# A nanobody against a crAss001_48 related protein

The target was a crAss001_48 related protein from Burkholderiales, possibly a single domain of it: MTAGLMPHELRVVHEKNELDERLAKLNSFIAGEAFAKLDWEDSKLLVRQSGLMTQLQGVLADRIARFSAKK

The starting binder was this nanobody (VHH): QVQLVESGGGLVQAGGSLRLSCAASGRTDDRYKYGWFRQAPGKERESVAAITLGDGGTHYADSVKGRFTISRDNSKNTVYLQMNSLKPEDTAVYYCAAYTINLSNGGGFREYWGQGTQVTVSS

Predicted complex (target, then binder):
Amino acid sequence: MTAGLMPHELRVVHEKNELDERLAKLNSFIAGEAFAKLDWEDSKLLVRQSGLMTQLQGVLADRIARFSAKK
Amino acid sequence: QVQLVESGGGLVQAGGSLRLSCAASGRTDDRYKYGWFRQAPGKERESVAAITLGDGGTHYADSVKGRFTISRDNSKNTVYLQMNSLKPEDTAVYYCAAYTINLSNGGGFREYWGQGTQVTVSS
């Protein structure tokens, strides 16, 4: 339980959790057999998508860490 | 950074065979997707074949299916293109390309290209 967080801080935690789940599913697909058979451009777009989601994940984690550090 | 160097191009008669190599160096400990592309004079560059690490999944352009085979030697960080039953229309500069499929370190997307190797198929 993340007691003591403001409503907008809780929304960021929720966003991070949803992102974590979606990113794990995307990365599982990228590691799989169906992905390996995609043409170059389609597979490139999925990898670019995973990369951007990973960067956002890092930013959200940093923001969440600052919520706790300021309390 | 990844550096890609193609080799094995040359002049060959129609019906002949040729094997291209793409040697990868630099930071190549990540998983990669590799591809061969070609560009004939006056035409746009086109995808020829691609291979992904792991289960070795491949993809081929329709114009080369059954004639060309992409493969990889994991021990040497080298990707090959075996070209059989060559035709004059296969004449082009062939390029190797790669990108890492693992961006979990937060790094940005990068696509790497070699300088190309000429393949000329005579009648």

The site was a mostly helical stretch of the target, from Ile30 to Gln55. It included nonpolar side chains at Phe35, Trp40 and Val47, positive charges at Lys37, Lys44 and Arg48, and a loop at Leu38. Everything here is computational: both the structures and the outcomes came from prediction rather than from an assay.

Each candidate was made from the best nanobody so far, called the reference, and compared with it. Numbering runs sequentially along each chain and follows no antibody scheme.

## Around the target's Trp40 and Lys37

The first candidate was G35R/A98V. The binder's Gly35 in CDR1 and Ala98 in CDR3 had each only grazed the target's Trp40. It was predicted to bind far more weakly, and no reliable complex emerged. Larger side chains may have crowded the space for the tryptophan, although neither substitution was tested alone.

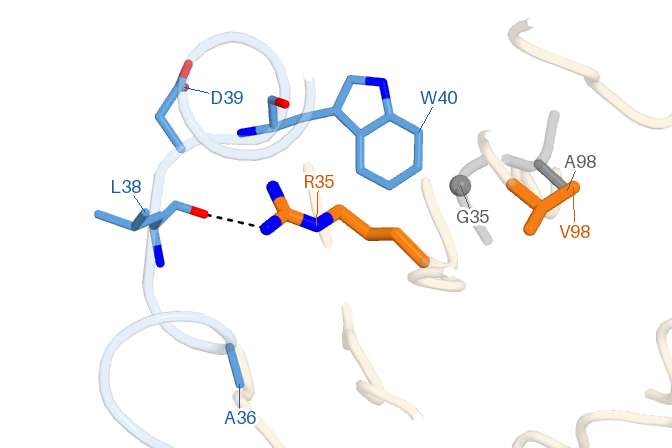
G35R/A98V, with the old side chains in gray, the new ones in orange and target Ala36, Leu38, Asp39 and Trp40 in blue. These views use one predicted model apiece and draw its polar contacts as dashes; some don't hold up in repeat predictions, and the text doesn't count them.

D55S/H59D changed CDR2, where Asp55 had brushed the target's Gly32 and Glu33, and His59 had rested against its Leu38 and Asp39. This candidate was predicted to bind more tightly and became the reference. Ser55 lightly touched target Ala31 and Gly32, while Asp59 lay against target Lys37, which also gained a hydrogen bond from the backbone of binder Thr58. Moving a negative charge away from a glutamate and toward a lysine plausibly helped, but the credit belongs to the pair.

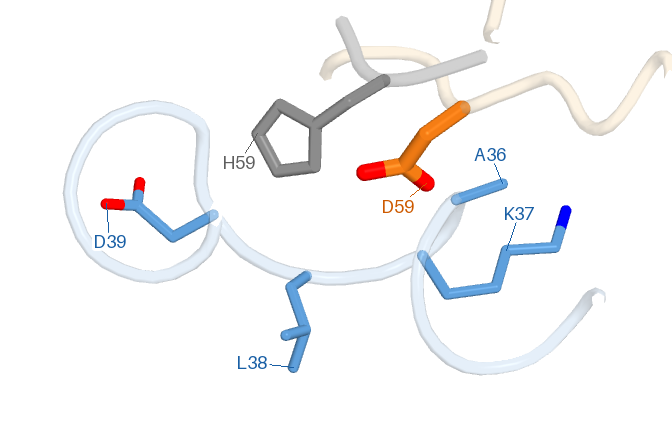
H59D beside target Ala36, Lys37, Leu38 and Asp39.

Next came E111G. In CDR3, Glu111 had formed a hydrogen bond with target Trp40 and a salt bridge with Lys44, while sitting near the like charge of Glu41. Predicted binding was far weaker, with no dependable placement of the nanobody. The two polar links probably mattered much more than any repulsion from Glu41.

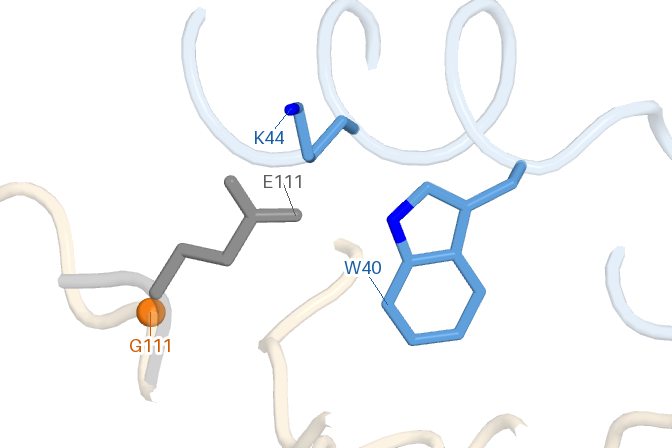
E111G laid onto the earlier design's pose, with target Trp40 and Lys44.

G35V/F109Y altered the glycine near target Trp40 along with Phe109, whose ring had covered the target's Lys44, Val47 and Arg48. The candidate was predicted to bind far more weakly and had no convincing bound arrangement. Either a branched side chain near the tryptophan or an added hydroxyl on the ring could have been responsible.

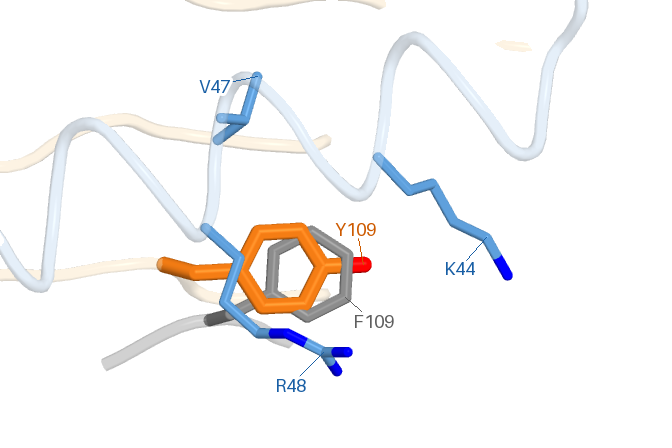
F109Y with target Lys44, Val47 and Arg48.

## CDR3 along the target's helix

In Y99D/S104R, the binder's Tyr99 had lain across target Trp40, Ser43, Lys44 and Val47, hydrogen bonding to the serine, whereas Ser104 had no consistent partner. The prediction was for weaker binding. Asp99 reached only Trp40, and Arg104 found no lasting contact. A short, charged side chain likely covered this partly nonpolar patch poorly, though the arginine may also have contributed.

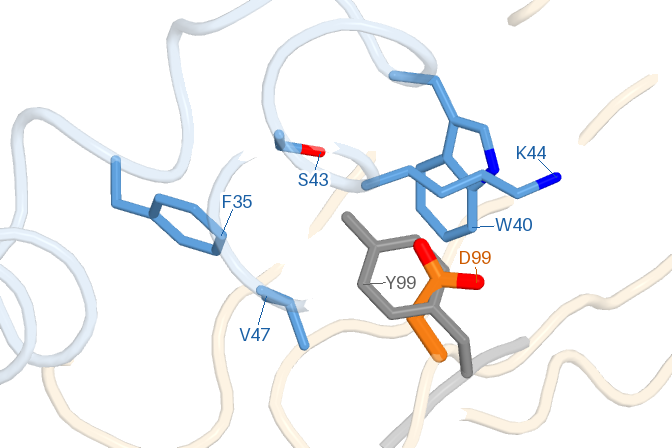
Y99D among target Phe35, Trp40, Ser43, Lys44 and Val47.

A98L/F109H replaced the alanine at the edge of target Trp40 and the ring spanning Lys44, Val47 and Arg48. It was predicted to bind more weakly. Leu98 still only skimmed the tryptophan, His109 kept just Arg48, and binder Tyr99 lost its bond to target Ser43. New hydrogen bonds from the binder's Lys33 and Ser55 to the target backbone apparently could not offset the lost contacts.

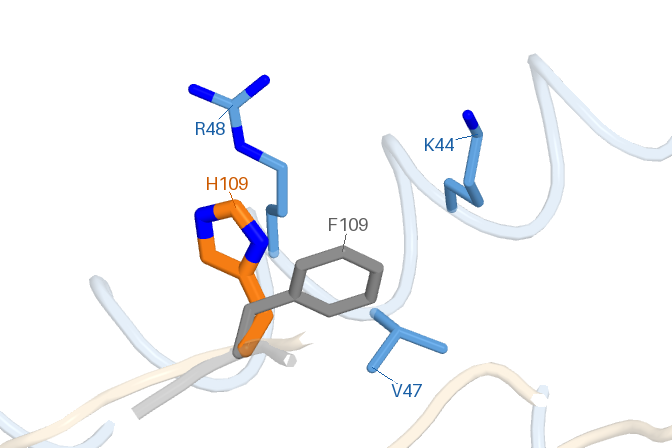
F109H next to target Lys44, Val47 and Arg48.

A98L/F109W changed the same two residues, with the same original contacts, and was also predicted to bind more weakly. Trp109 retained target Lys44 and Arg48 but missed Val47, and Leu98 again stayed marginal. Both replacement rings had lost the valine, which suggests that phenylalanine fitted this surface better. Since both candidates carried A98L, however, the leucine could not be ruled out.

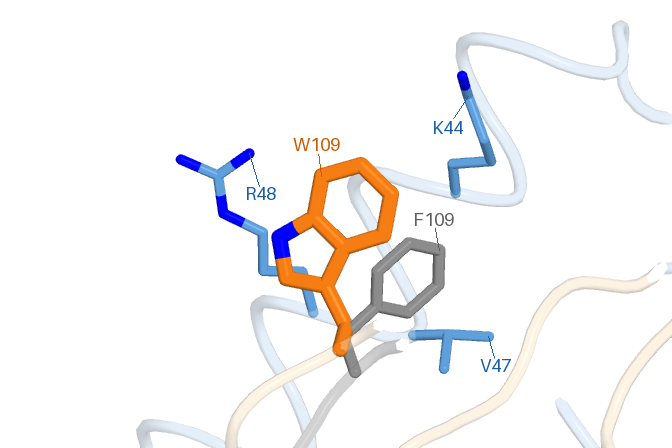
F109W alongside target Lys44, Val47 and Arg48.

## CDR2 beside the target's Lys37

T58P put proline where the binder's backbone had hydrogen bonded to target Lys37. Binding was predicted to weaken. Pro58 made no stable contact, binder Asp59 lost the lysine, and binder Thr52 lost target Phe35. Proline restricts backbone geometry, so it may have displaced this whole part of CDR2.

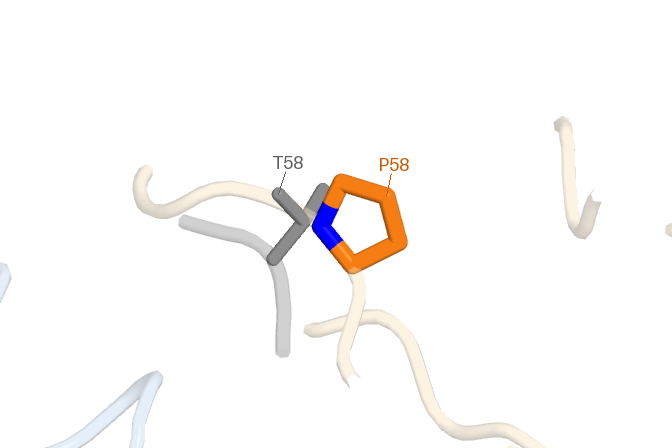
T58P, with no target residue near enough to be drawn.

R31Q/D59E exchanged the binder's Arg31, which had no regular contact, and Asp59, which had leaned on target Lys37. This pair was predicted to bind more weakly. Glu59 still touched the lysine, but the backbone hydrogen bond from binder Thr58 disappeared. The longer acid perhaps held Lys37 in a less useful position, though an indirect effect of R31Q remained possible.

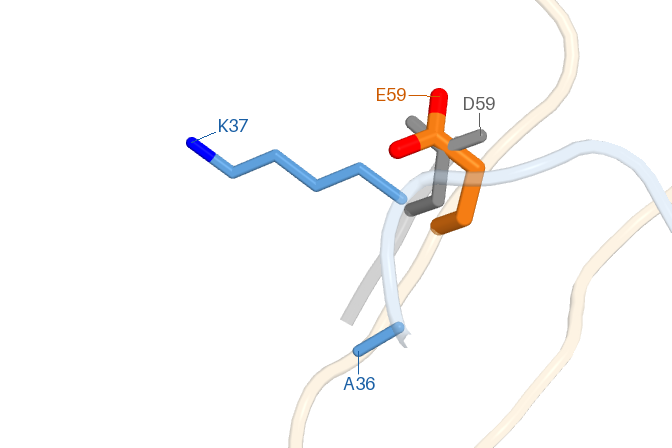
D59E near target Ala36 and Lys37.

## The face from Trp40 to Arg48

G35L/F109E revisited the glycine bordering target Trp40 and the phenylalanine over Lys44, Val47 and Arg48. The result was far weaker predicted binding, without a trustworthy complex to inspect. An acid might seem suited to two basic neighbors, but it cannot cover a valine as a ring does. Every candidate that enlarged binder Gly35 had also fared this way, so crowding was another plausible cause.

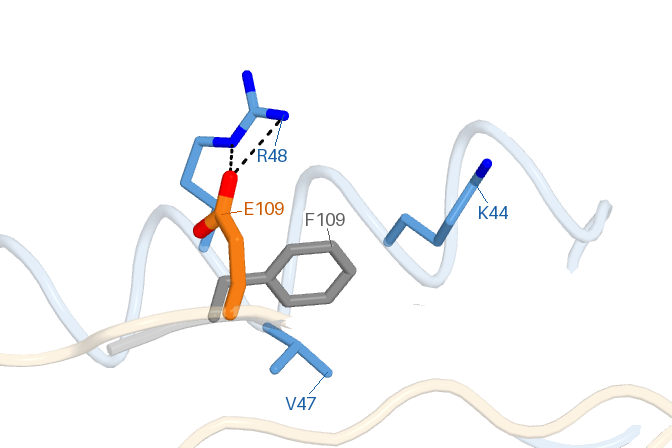
F109E with target Lys44, Val47 and Arg48.

F109E/E111S combined the same substitution of the ring with a change to Glu111, the polar partner of target Trp40 and Lys44. It too was predicted to bind far more weakly, and its position on the target was uncertain. Binder Gly35 was intact here, so disturbing these two CDR3 residues was enough, presumably because it removed nonpolar packing and a salt bridge together.

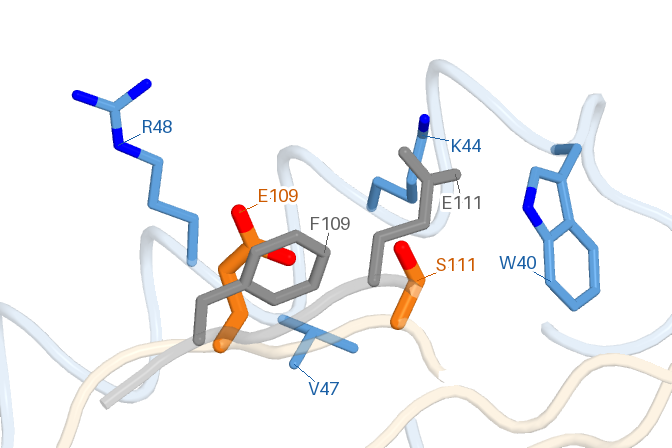
F109E/E111S beside target Trp40, Lys44, Val47 and Arg48.

K33L changed a CDR1 lysine that, in this reference, lay against target Trp40. The candidate was predicted to bind far more weakly. Yet Leu33 touched the target's Phe35 and Ala36 as well as Trp40, so the contacts did not explain the loss. One possibility is that the site needed the lysine's amino group, which had bonded to the backbone of target Leu38 in the starting design.

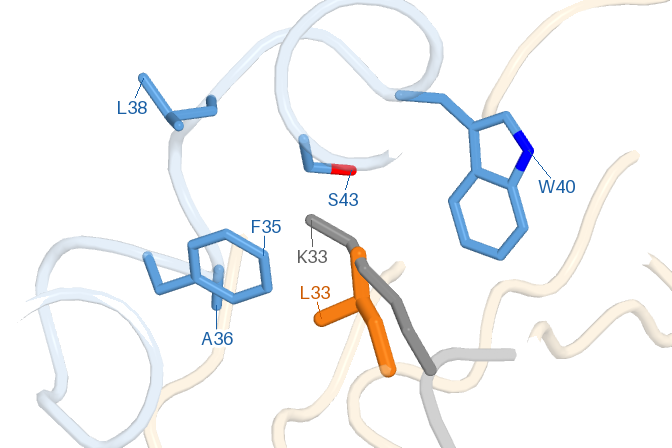
K33L among target Phe35, Ala36, Leu38, Trp40 and Ser43.

## CDR2 and the middle of CDR3

T58V/T100F replaced two binder threonines: Thr58, with its backbone bond to target Lys37, and Thr100, with no persistent contact. Predicted binding was about the same, and the reference was kept. Val58 preserved the bond, Phe100 just reached target Val47, and binder Ala50 met target Trp40. Taken with T58P, this suggested that backbone shape mattered more at position 58 than the hydroxyl did.

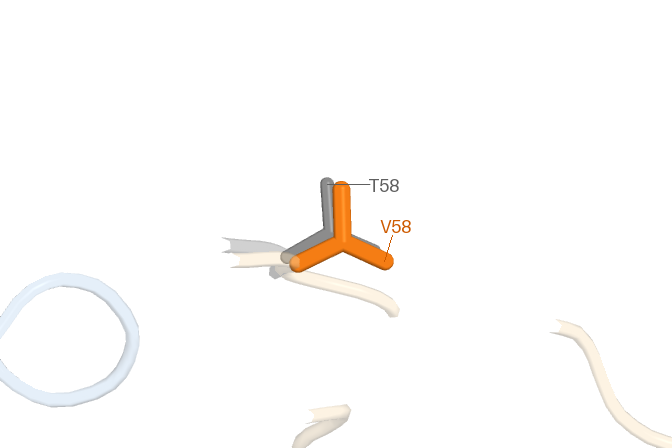
T58V, with no target residue within drawing range.

For T52A/Y99L, the original contacts were target Phe35 and Ala36 at Thr52, and target Trp40, Ser43, Lys44 and Val47 at Tyr99. The candidate was predicted to bind more tightly, and both substitutions were carried forward. Ala52 kept only Ala36, and Leu99 gave up Val47 and the hydrogen bond while still covering Trp40, Ser43 and Lys44. Meanwhile, binder Lys33 gained packing against target Phe35 and a hydrogen bond to its backbone, and binder Ser55 settled against target Gly32. The smaller side chains may have let their neighbors fit more closely, with leucine keeping nonpolar coverage that aspartate had lacked. Their separate effects were unknown.

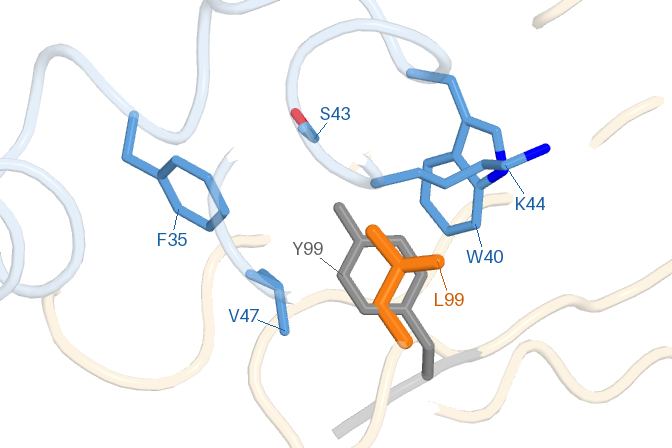
Y99L with target Phe35, Trp40, Ser43, Lys44 and Val47.

I101L swapped a CDR3 isoleucine, then touching only target Val47, for its isomer. Tighter binding was predicted, making this the new reference. Leu101 held Val47 and extended to target Gly51, one helical turn along. Glycine leaves an open patch on a helix, and leucine, which branches farther from the backbone, probably filled it better.

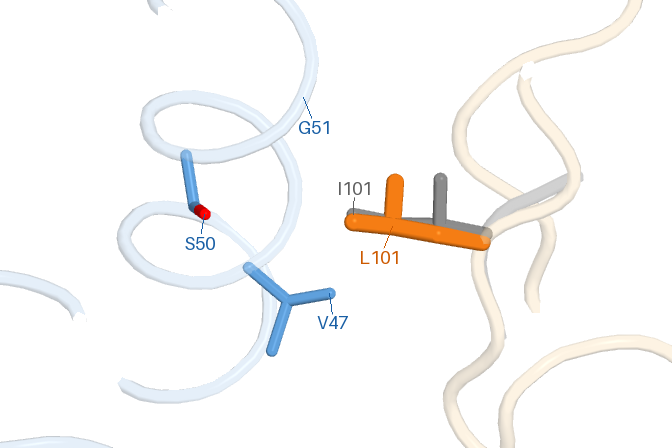
I101L beside target Val47, Ser50 and Gly51.

## CDR1 and its neighbors

Y32K/E111D involved the binder's Tyr32, which had rested on target Ile30 and Val47, and Glu111, still linked to target Trp40 and Lys44. It was predicted to bind more weakly. Lys32 kept both partners and Asp111 kept the salt bridge, but the hydrogen bond to Trp40 was gone, and binder Lys33 no longer lay against target Ser43. Aspartate was probably too short to serve both partners, although losing the aromatic ring at position 32 may also have cost something.

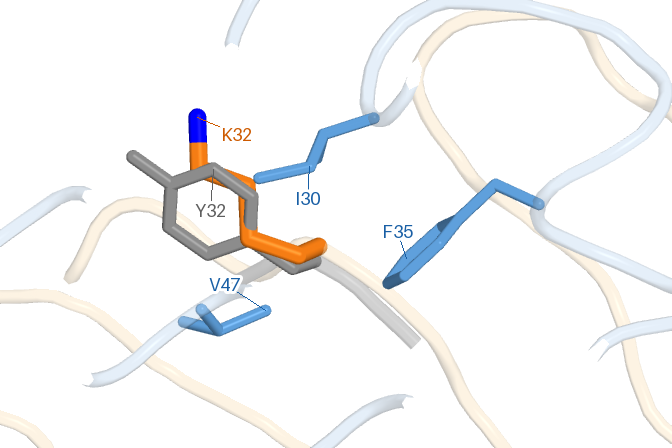
Y32K near target Ile30, Phe35 and Val47.

G54Y added a ring in CDR2, where Gly54 had made glancing contact with target Ala31. Predicted binding was essentially unchanged, so the substitution was not retained. Tyr54 sat more fully against Ala31, while binder Lys33 lost its packing with target Ser43. Extra contact at this edge seemed either to be worth little or to be offset by that loss.

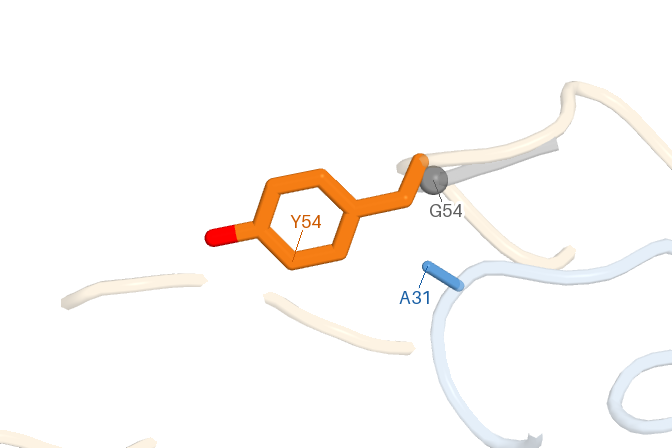
G54Y next to target Ala31.

K33F replaced a lysine that by now hydrogen bonded to target Ser43 and to the backbone of Phe35, Ala36 and Leu38, besides lying along Trp40. The candidate was predicted to bind far more weakly. Phe33 touched only Phe35, and binder Leu103 lost the target's Gly51, Thr54 and Gln55. Lysine's amino group likely satisfied backbone carbonyls where a target helix ended, which neither phenylalanine nor leucine could do.

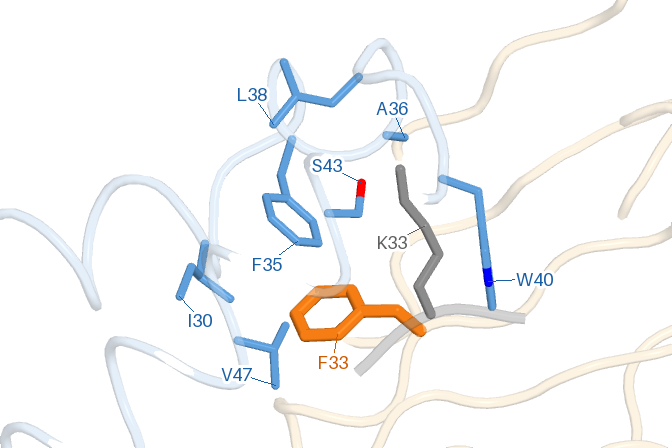
K33F surrounded by target residues including Phe35, Ala36, Leu38, Trp40 and Ser43.

## The whole interface

The best design carried T52A/D55S/H59D/Y99L/I101L. It had a confidently modelled interface and was predicted to bind far more tightly than the start.

Its sequence was: QVQLVESGGGLVQAGGSLRLSCAASGRTDDRYKYGWFRQAPGKERESVAAIALGSGGTDYADSVKGRFTISRDNSKNTVYLQMNSLKPEDTAVYYCAALTLNLSNGGGFREYWGQGTQVTVSS

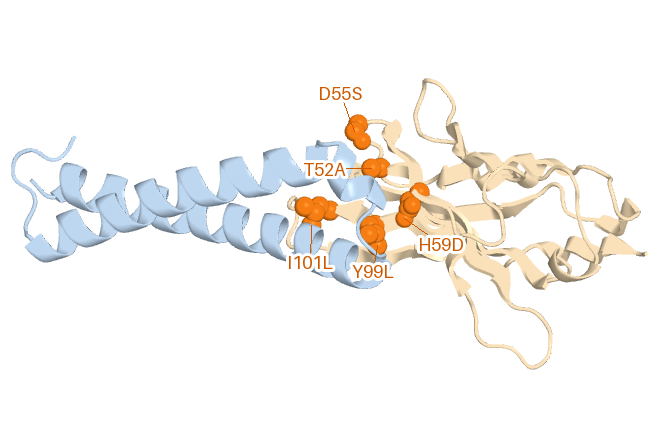
The final complex, with the target in pale blue, the binder in pale orange and the side chains that differ from the start as orange spheres.

The predictions favored a binder with two polar anchors: Lys33, facing the target backbone from Phe35 to Leu38, and Glu111, long enough to reach both target Trp40 and Lys44. Along the target's helix they favored nonpolar side chains of matching shape, namely the binder's Leu99, Leu101 and Phe109. Its Phe37, Ala97 and Leu103 added packing but were never varied. In CDR2, the preferred combination was small residues at 52 and 55, aspartate at 59, and a backbone at 58 able to bond to target Lys37.

The predictions went against hydrophobic replacements for Lys33, proline at 58 and shorter residues at 111. Candidates with more bulk at 35 or 98, an acid at 99 or a replacement for Phe109 also did worse, though each of those changes was seen only in combination with another.